# Side-chain swaps in a minibinder against a Streptomyces bacterial SH3 domain protein

Target sequence: MLGRNTKRTLALTGASAALLGAALMSSAPATADTAVVAWTHGKVHAGPALGERVVSHVNNGYSYNGQCWLEGDLVNDKGISNRNWVRLKLNSGGIGYVSAIYLKGNDKGNVPNHC

Starting binder sequence: DPDESYEFYDDNGNGAKIDQFIDGDEAYIIIAIRKKDDEDAPWNYIESVDIVSLSEAEERFDAAIEIAKEKLAALQ

Folding the sequences together gives this model.
Amino acid sequence: MLGRNTKRTLALTGASAALLGAALMSSAPATADTAVVAWTHGKVHAGPALGERVVSHVNNGYSYNGQCWLEGDLVNDKGISNRNWVRLKLNSGGIGYVSAIYLKGNDKGNVPNHC
Amino acid sequence: DPDESYEFYDDNGNGAKIDQFIDGDEAYIIIAIRKKDDEDAPWNYIESVDIVSLSEAEERFDAAIEIAKEKLAALQ
């Protein structure tokens, strides 16, 4: 029986960060992407359709870079249905699409821009 | 919930979290960062790494921890 429940916390004793010039460098681009938050697991596909290759994952409690929303395949899961998908900018530099049903917020994951 | 989870913080309170999910033949790791001033915010996703062989899961998890350490250091 492998009932392992492993949780580790490591306190790193690093040098105190002497942040000189705490100017906020967060001047957003004119059309800044939206932080979207997943509330459950969802597969991220190469296009806004369930038959497209899986390229990444979202899961509860993580935020992702949502660029815009669009309509794609109807997704029916977790008792929710929606045709809206959100295009994500992936840290790999690529693009992915996740059904908005897996995102918190409105039926577009609170993403304002249509693709 | 993740099958393995590792969470750590630097002296400024910035955090990193590595969660590994295993479901049948599918496995992946999510690496995330959170700044101290965002402690009520969700973890910012950095990278998702698919594990094509479950025998690699422990090695990939350890590598993800090293990636997270580098990302935390870059927040300076």

The site on the Streptomyces bacterial SH3 domain protein comprised an N-terminal stretch and strands and loops between Val37 and Asn91. All structures and changes in binding were computed, not measured. The 76-residue binder began without a reliable pose, and each design was compared with the best so far, called the parent sequence.

## Val32 and Thr48

With valine in place of Ala32 and threonine in place of Ser48, the design was predicted to bind less well than the parent sequence. Both swaps added β-branching, in strands 3 and 4, but neither sequence docked reliably, so contacts offered no explanation.

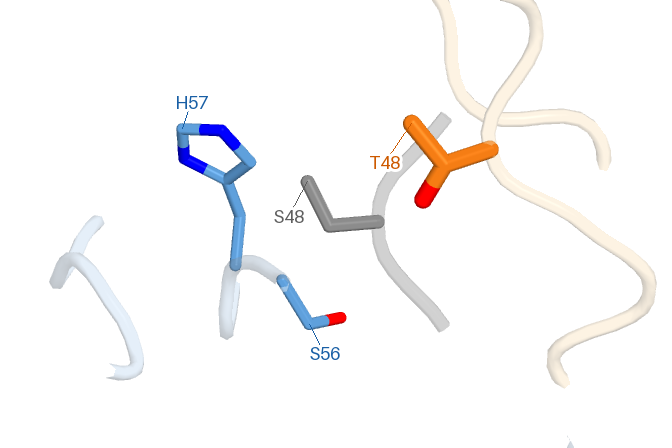
Threonine in place of Ser48 near target Ser56 and His57, with old side chain gray, new orange and target blue. Throughout, dashed lines are the polar contacts of just the one model drawn; the text follows the consensus of the predictions, so the two can differ.

## Glu3 and Ile8

The binder with glutamate in place of Asp3 and isoleucine in place of Phe8 outbound the parent sequence in the model. A defined pose emerged: in strand 1, Glu3 packed against target Gly3 and hydrogen-bonded backbone to backbone with target Thr6, while Ile8 met target Leu12. Both swaps were carried forward.

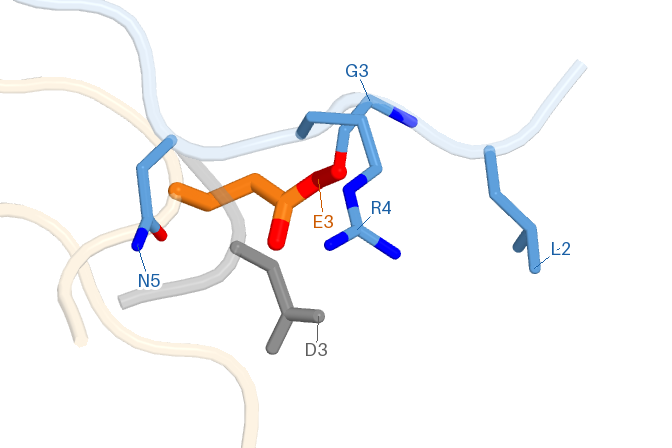
Glutamate in place of Asp3, with target Leu2 to Asn5.

## Tyr21 and Phe28

All told, tyrosine in place of Phe21 and phenylalanine in place of Tyr28 weakened predicted binding. The pose became uncertain. Phe21 (strand 2) had rested against target Asn59 and Tyr62, and Tyr28 (strand 3) had hydrogen-bonded to target His41 and Asn59. Removing the hydroxyl that probably made those bonds was one plausible cause.

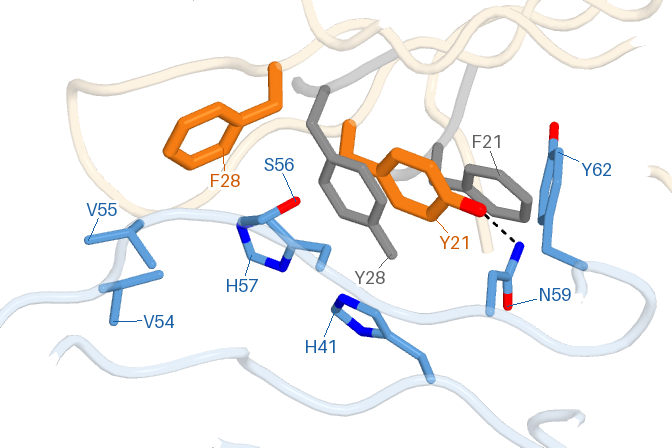
Tyrosine in place of Phe21 and phenylalanine in place of Tyr28, with target His41, Asn59 and Tyr62.

## Val44 and Asn50

Valine in place of Asn44 and asparagine in place of Asp50 were tried; modelled binding rose. Position 44 in strand 4 still only grazed target Ser63. Loop residue Asn50, able to donate as well as accept, turned a glancing contact with target His57 into a hydrogen bond. Both swaps were kept, although binder Trp43 lost its backbone bond to target Gly61.

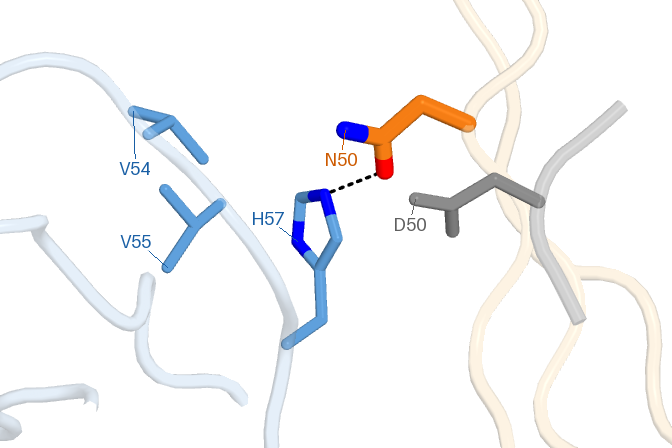
Asparagine in place of Asp50, with target Val54, Val55 and His57.

## Arg4 and Phe43

With arginine in place of Glu4 and phenylalanine in place of Trp43, the parent sequence remained the better predicted binder. Phe43 preserved strand 4's contacts with target Tyr62 and Ser63. Arg4, however, gave up a hydrogen bond to target Thr6 and a salt bridge to target Arg8. The pose shifted and strand 1 lost backbone bonds, perhaps through charge repulsion.

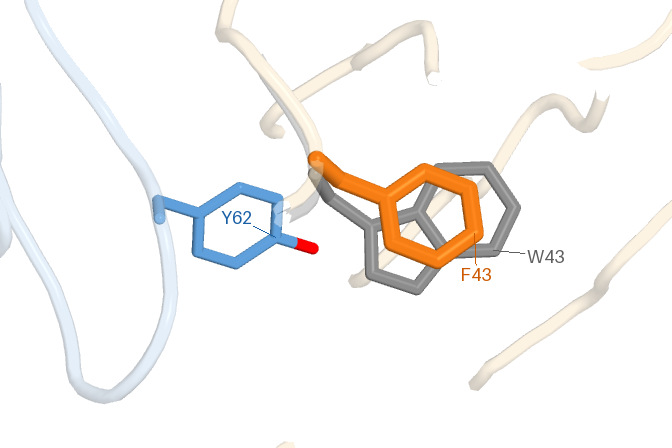
Phenylalanine in place of Trp43, with target Tyr62.

## His9 and Leu21

The binder with histidine in place of Tyr9 and leucine in place of Phe21 fell far below the parent sequence in predicted binding. It had no dependable pose. Tyr9 had lain against target Thr9 and paired with the backbone of target Leu10 and Leu12, while Phe21 had covered target Asn59. Either smaller replacement may have packed poorly.

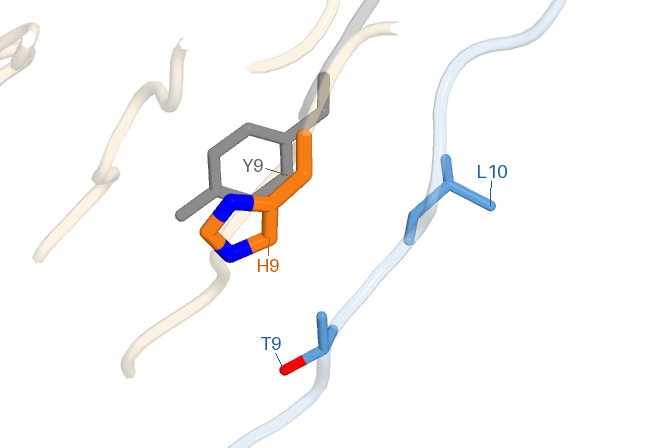
Histidine in place of Tyr9, with target Thr9 and Leu10.

## Asp5 and Asp57

The variant with aspartate in place of both Ser5 and Ala57 was computed to bind more weakly. Docking became unreliable. Ala57, in the helix, had made no lasting contact, but Ser5 had touched target Lys7 and paired with target Thr6 and Arg8. Aspartate's low strand propensity may have outweighed any attraction to these basic neighbours.

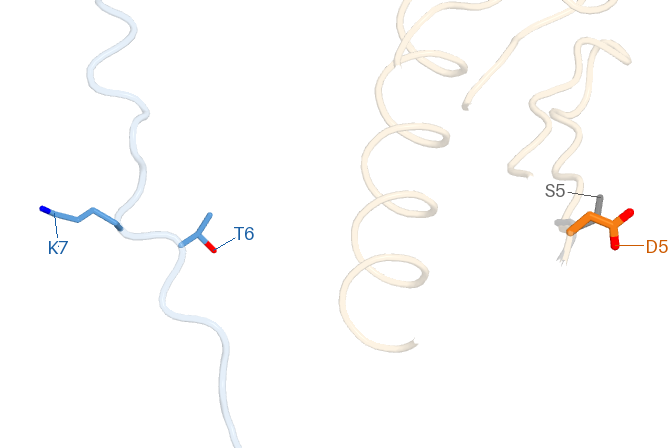
Aspartate in place of Ser5, with target Thr6 and Lys7.

## Thr21, Ser28 and Thr48

Threonine in place of Phe21, serine in place of Tyr28 and threonine in place of Ser48 were tried; modelled binding dropped sharply. No clear pose survived. Ser48 had been peripheral, so the likelier cause was the removal of two rings that together reached target His41, His57 and Asn59.

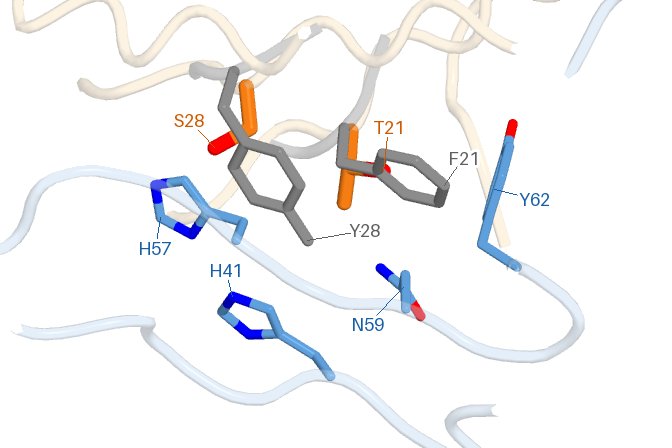
Threonine in place of Phe21 and serine in place of Tyr28, overlaid on the parent pose near target His41, His57 and Asn59.

## Glu37, Trp45 and Tyr61

With glutamate in place of Asp37, tryptophan in place of Tyr45 and tyrosine in place of Phe61, the parent sequence was expected to bind better. Loop position 37 remained uninvolved, and Trp45 in strand 4 retained tyrosine's contacts with target Ser63, Tyr64 and Leu90. Helix position 61 lost its packing against target Arg8, a possible cost despite new contacts with target Ser56 and Tyr62 elsewhere.

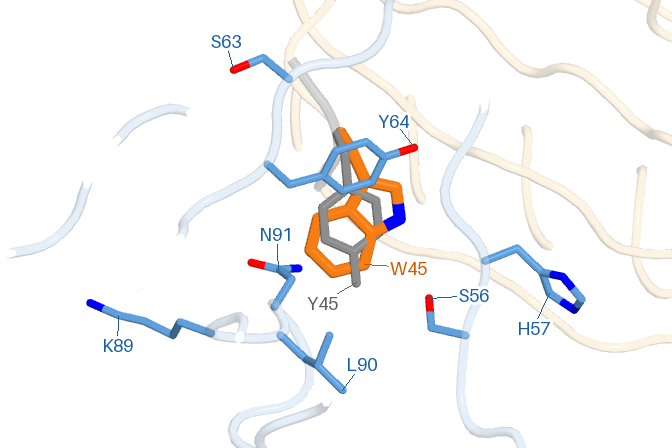
Tryptophan in place of Tyr45, with target Ser63, Tyr64 and Leu90.

## Arg6, Phe19 and Trp21

The binder with arginine in place of Tyr6, phenylalanine in place of Asp19 and tryptophan in place of Phe21 badly underperformed the parent sequence in the model. Its placement was uncertain. Tyr6 had packed against target Arg8 and Leu10, where a positive charge seemed unsuitable. In strand 2, Phe19 could not reproduce aspartate's hydrogen bond to target Tyr62, and Trp21 may have crowded target Asn59.

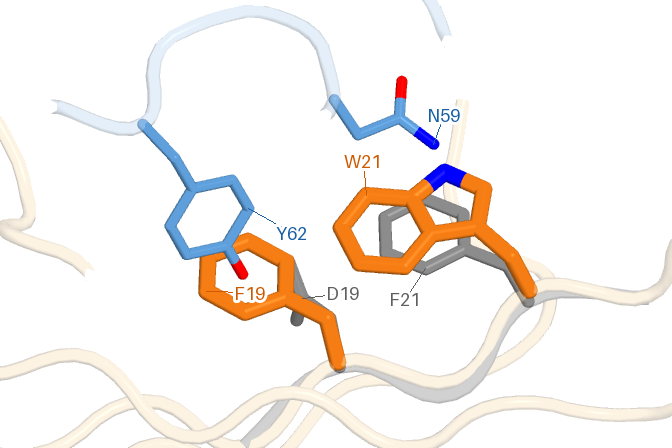
Phenylalanine in place of Asp19 and tryptophan in place of Phe21, overlaid on the parent pose near target Asn59 and Tyr62.

## Gln23 and Met45

Overall, glutamine in place of Asp23 and methionine in place of Tyr45 made predicted binding much weaker. The binder no longer settled into a pose. Neutral glutamine could not sustain strand 2's salt bridge to target Lys43, and flexible methionine removed the ring that had met target Tyr64 and Leu90.

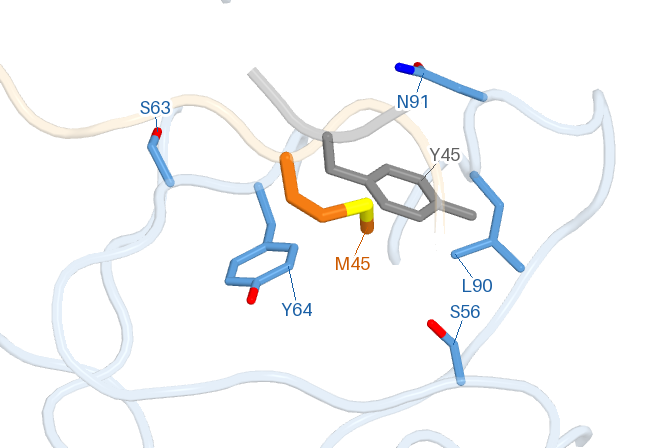
Methionine in place of Tyr45, with target Tyr64 and Leu90.

## Gly3 and Asp7

Glycine in place of Glu3 and aspartate in place of Glu7 were tried; computed binding dropped. Gly3 let go of target Leu2, Gly3 and Thr6, and Asp7 lost backbone bonds to target Arg8 and Leu10. The pose shifted and neighbouring contacts disappeared, consistent with two poor strand formers loosening strand 1.

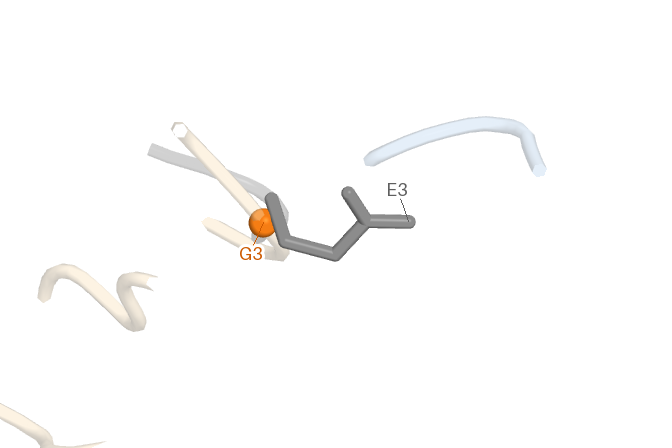
Glycine in place of Glu3.

## Val46

With valine in place of Ile46, the design was predicted to outperform the parent sequence, and the swap was retained. Position 46 itself lost a hydrogen bond involving its backbone and now only brushed target Asn91. The smaller side chain may have let strand 4 settle: binder Tyr45 bonded to the backbone of target Asn91, Glu47 packed against that residue, and Ser48 bonded to target Ser56.

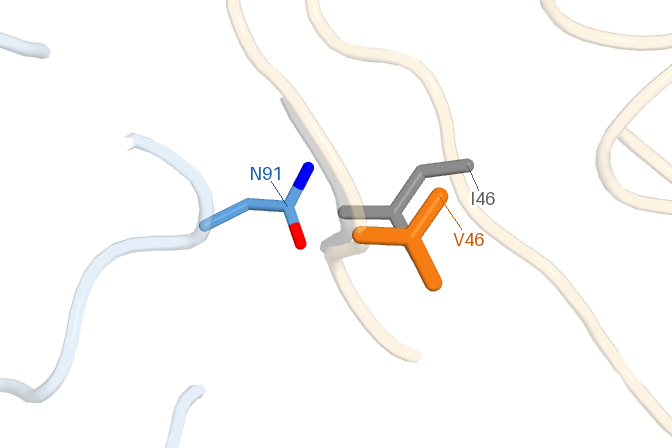
Valine in place of Ile46, with target Asn91.

## Glu23 and His45

The binder with glutamate in place of Asp23 and histidine in place of Tyr45 trailed the parent sequence in predicted binding. In a shifted pose, binder Glu26 took over the salt bridge to target Lys43 from position 23. His45 still met target Ser63 and Tyr64 but lost Leu90 and Asn91, perhaps for lack of reach.

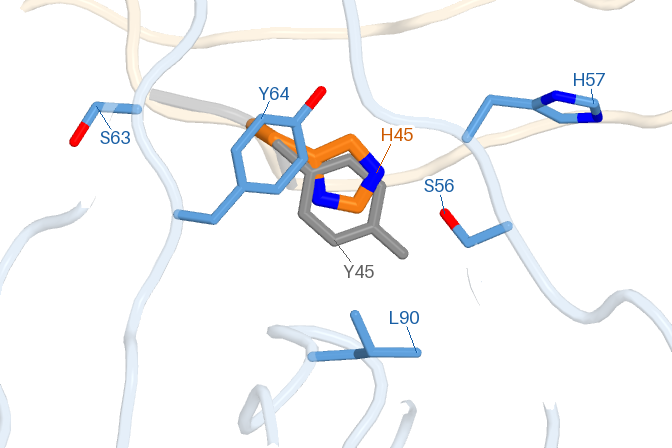
Histidine in place of Tyr45, with target Ser63, Tyr64 and Leu90.

## Thr23, Trp30 and Gln46

The variant with threonine in place of Asp23, tryptophan in place of Ile30 and glutamine in place of Val46 bound far more weakly in the model. No trustworthy pose remained. Val46 had hardly touched the target, but Thr23 removed the charge facing target Lys43, and Trp30 may have been too bulky where strand 3 met target Tyr62.

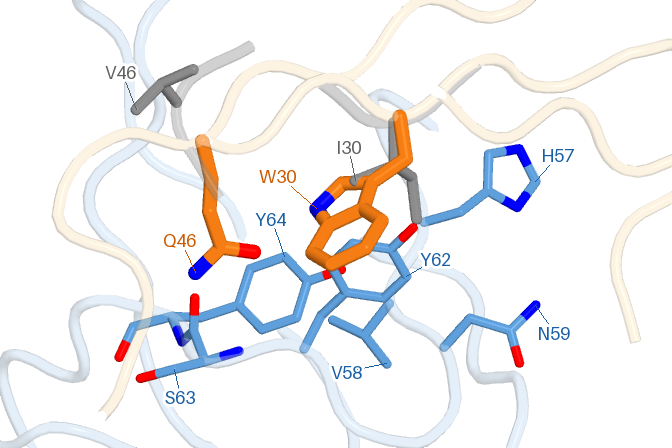
Tryptophan in place of Ile30 and glutamine in place of Val46, overlaid on the parent pose near target His57 and Tyr62.

## Met1, Val6 and His51

Methionine in place of Asp1, valine in place of Tyr6 and histidine in place of Ile51 were tried; modelled binding rose greatly. None of the old residues held a steady contact in the parent sequence. Met1 skimmed target Asn5, strand-favouring Val6 packed against target Arg8 and Leu10, and loop residue His51 lay against target Val54 and hydrogen-bonded to its backbone. All three were carried forward, with their separate contributions unresolved.

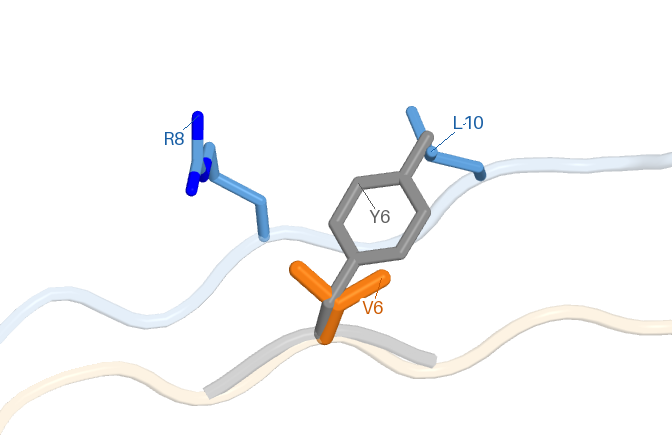
Valine in place of Tyr6, with target Arg8 and Leu10.

## Asp3, Gly32 and Ala47

With aspartate in place of Glu3, glycine in place of Ala32 and alanine in place of Glu47, the design was expected to surpass the parent sequence. Asp3 moved its backbone bond from target Thr6 to Asn5, and Ala47 remained marginal beside target Asn91. Gly32 largely withdrew from target Tyr62, possibly making room for binder Pro42, which now packed there. Binder Trp43 regained its bond to target Gly61, and Tyr45 added one to target Asn91. These swaps were kept.

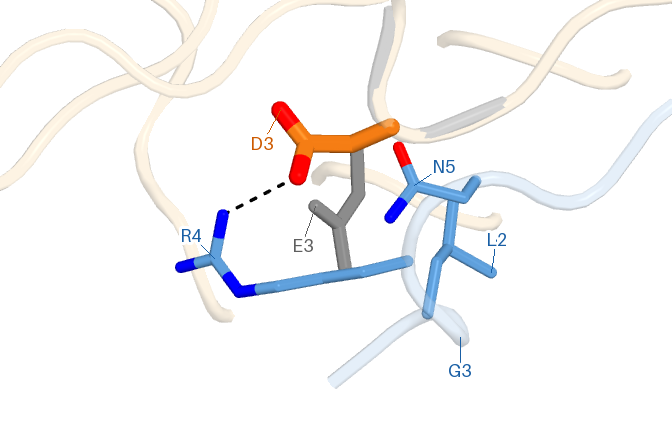
Aspartate in place of Glu3, with target Leu2 to Asn5.

## Ser8 and Gly45

The binder with serine in place of Ile8 and glycine in place of Tyr45 was predicted to underperform the parent sequence by a wide margin. Position 8 grazed target Leu10 either way. Gly45 kept the backbone bond to target Ser63 but lost target Tyr64, Leu90 and Asn91, and the pose shifted. The missing ring was the likelier cause.

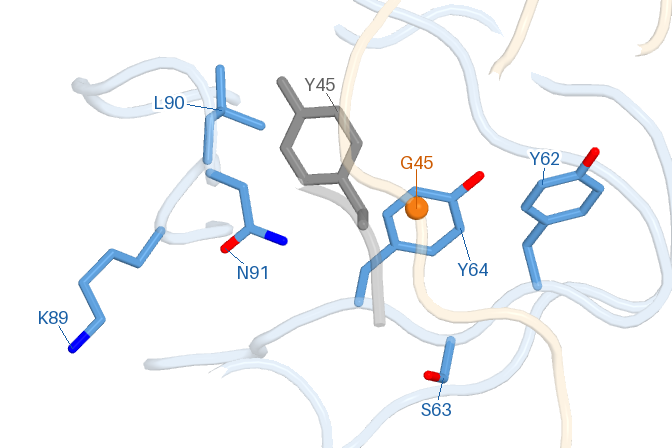
Glycine in place of Tyr45, with target Tyr64, Leu90 and Asn91.

## Lys20 and Ala46

All told, lysine in place of Gln20 and alanine in place of Val46 left predicted binding about the same, and the parent sequence stood. Gln20 (strand 2) and Val46 had only skirted target Leu2 and Asn91, respectively. The pose shifted and binder Asp23 lost its salt bridge to target Lys43, suggesting that this bridge was dispensable.

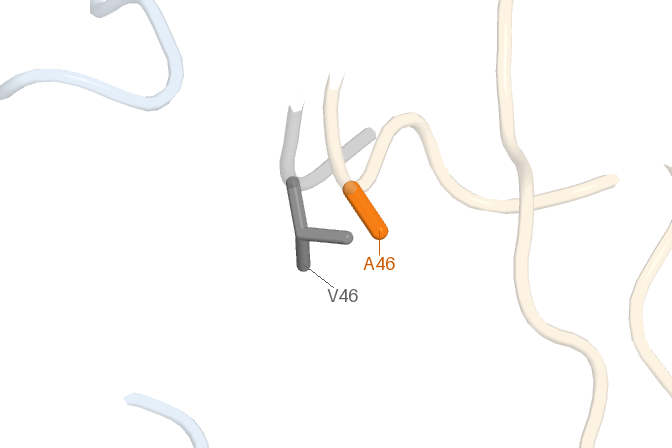
Alanine in place of Val46.

## The final design and the target's preferences

The best design overall came from the Asp3, Gly32 and Ala47 swaps. It had a confidently modelled interface and was predicted to bind far better than the start.

Final binder sequence: MPDESVEIYDDNGNGAKIDQFIDGDEAYIIIGIRKKDDEDAPWVYVASVNHVSLSEAEERFDAAIEIAKEKLAALQ

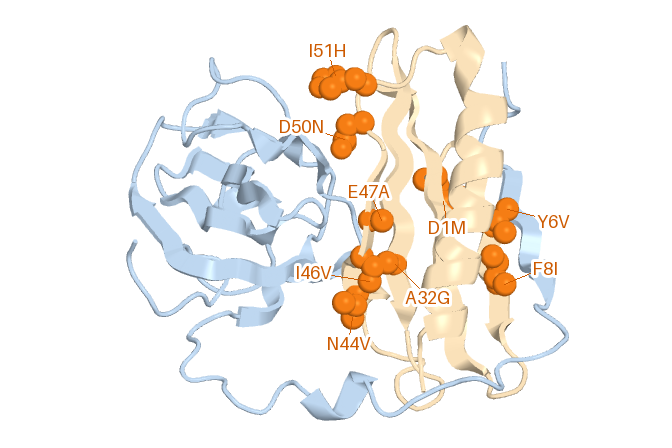
The final complex, with target pale blue, binder pale orange and side chains differing from the start as orange spheres.

The predictions favoured backbone pairing in two places: binder Ser5, Glu7 and Tyr9 along target Thr6 to Leu12, and binder Trp43 and Tyr45 with target Gly61 and Ser63. In strand 1, they preferred valine at 6 and acidic residues at 4 and 7, near the target's Lys7 and Arg8.

Tyrosine at 45 offered both a ring for target Tyr64 and Leu90 and hydrogen bonding to target Asn91. Binder Phe21 and Tyr28 covered target Asn59, with Tyr28 also bonding to target His41, while binder Asp19, Ile30, Pro42 and Trp43 surrounded target Tyr62. The favoured design also had polar residues at 50 and 51 to bond with the backbone of target Val55 and Val54, aspartate at 23 facing target Lys43, and small side chains at 32, 46 and 47.

The predictions argued against positive charge at 4 or 6, poor strand formers at 5 or 7, extra bulk at 30, and replacing the aromatics at 9, 21, 28 or 45. Since only Val46 was tested alone, the other preferences remained inferences from combined swaps.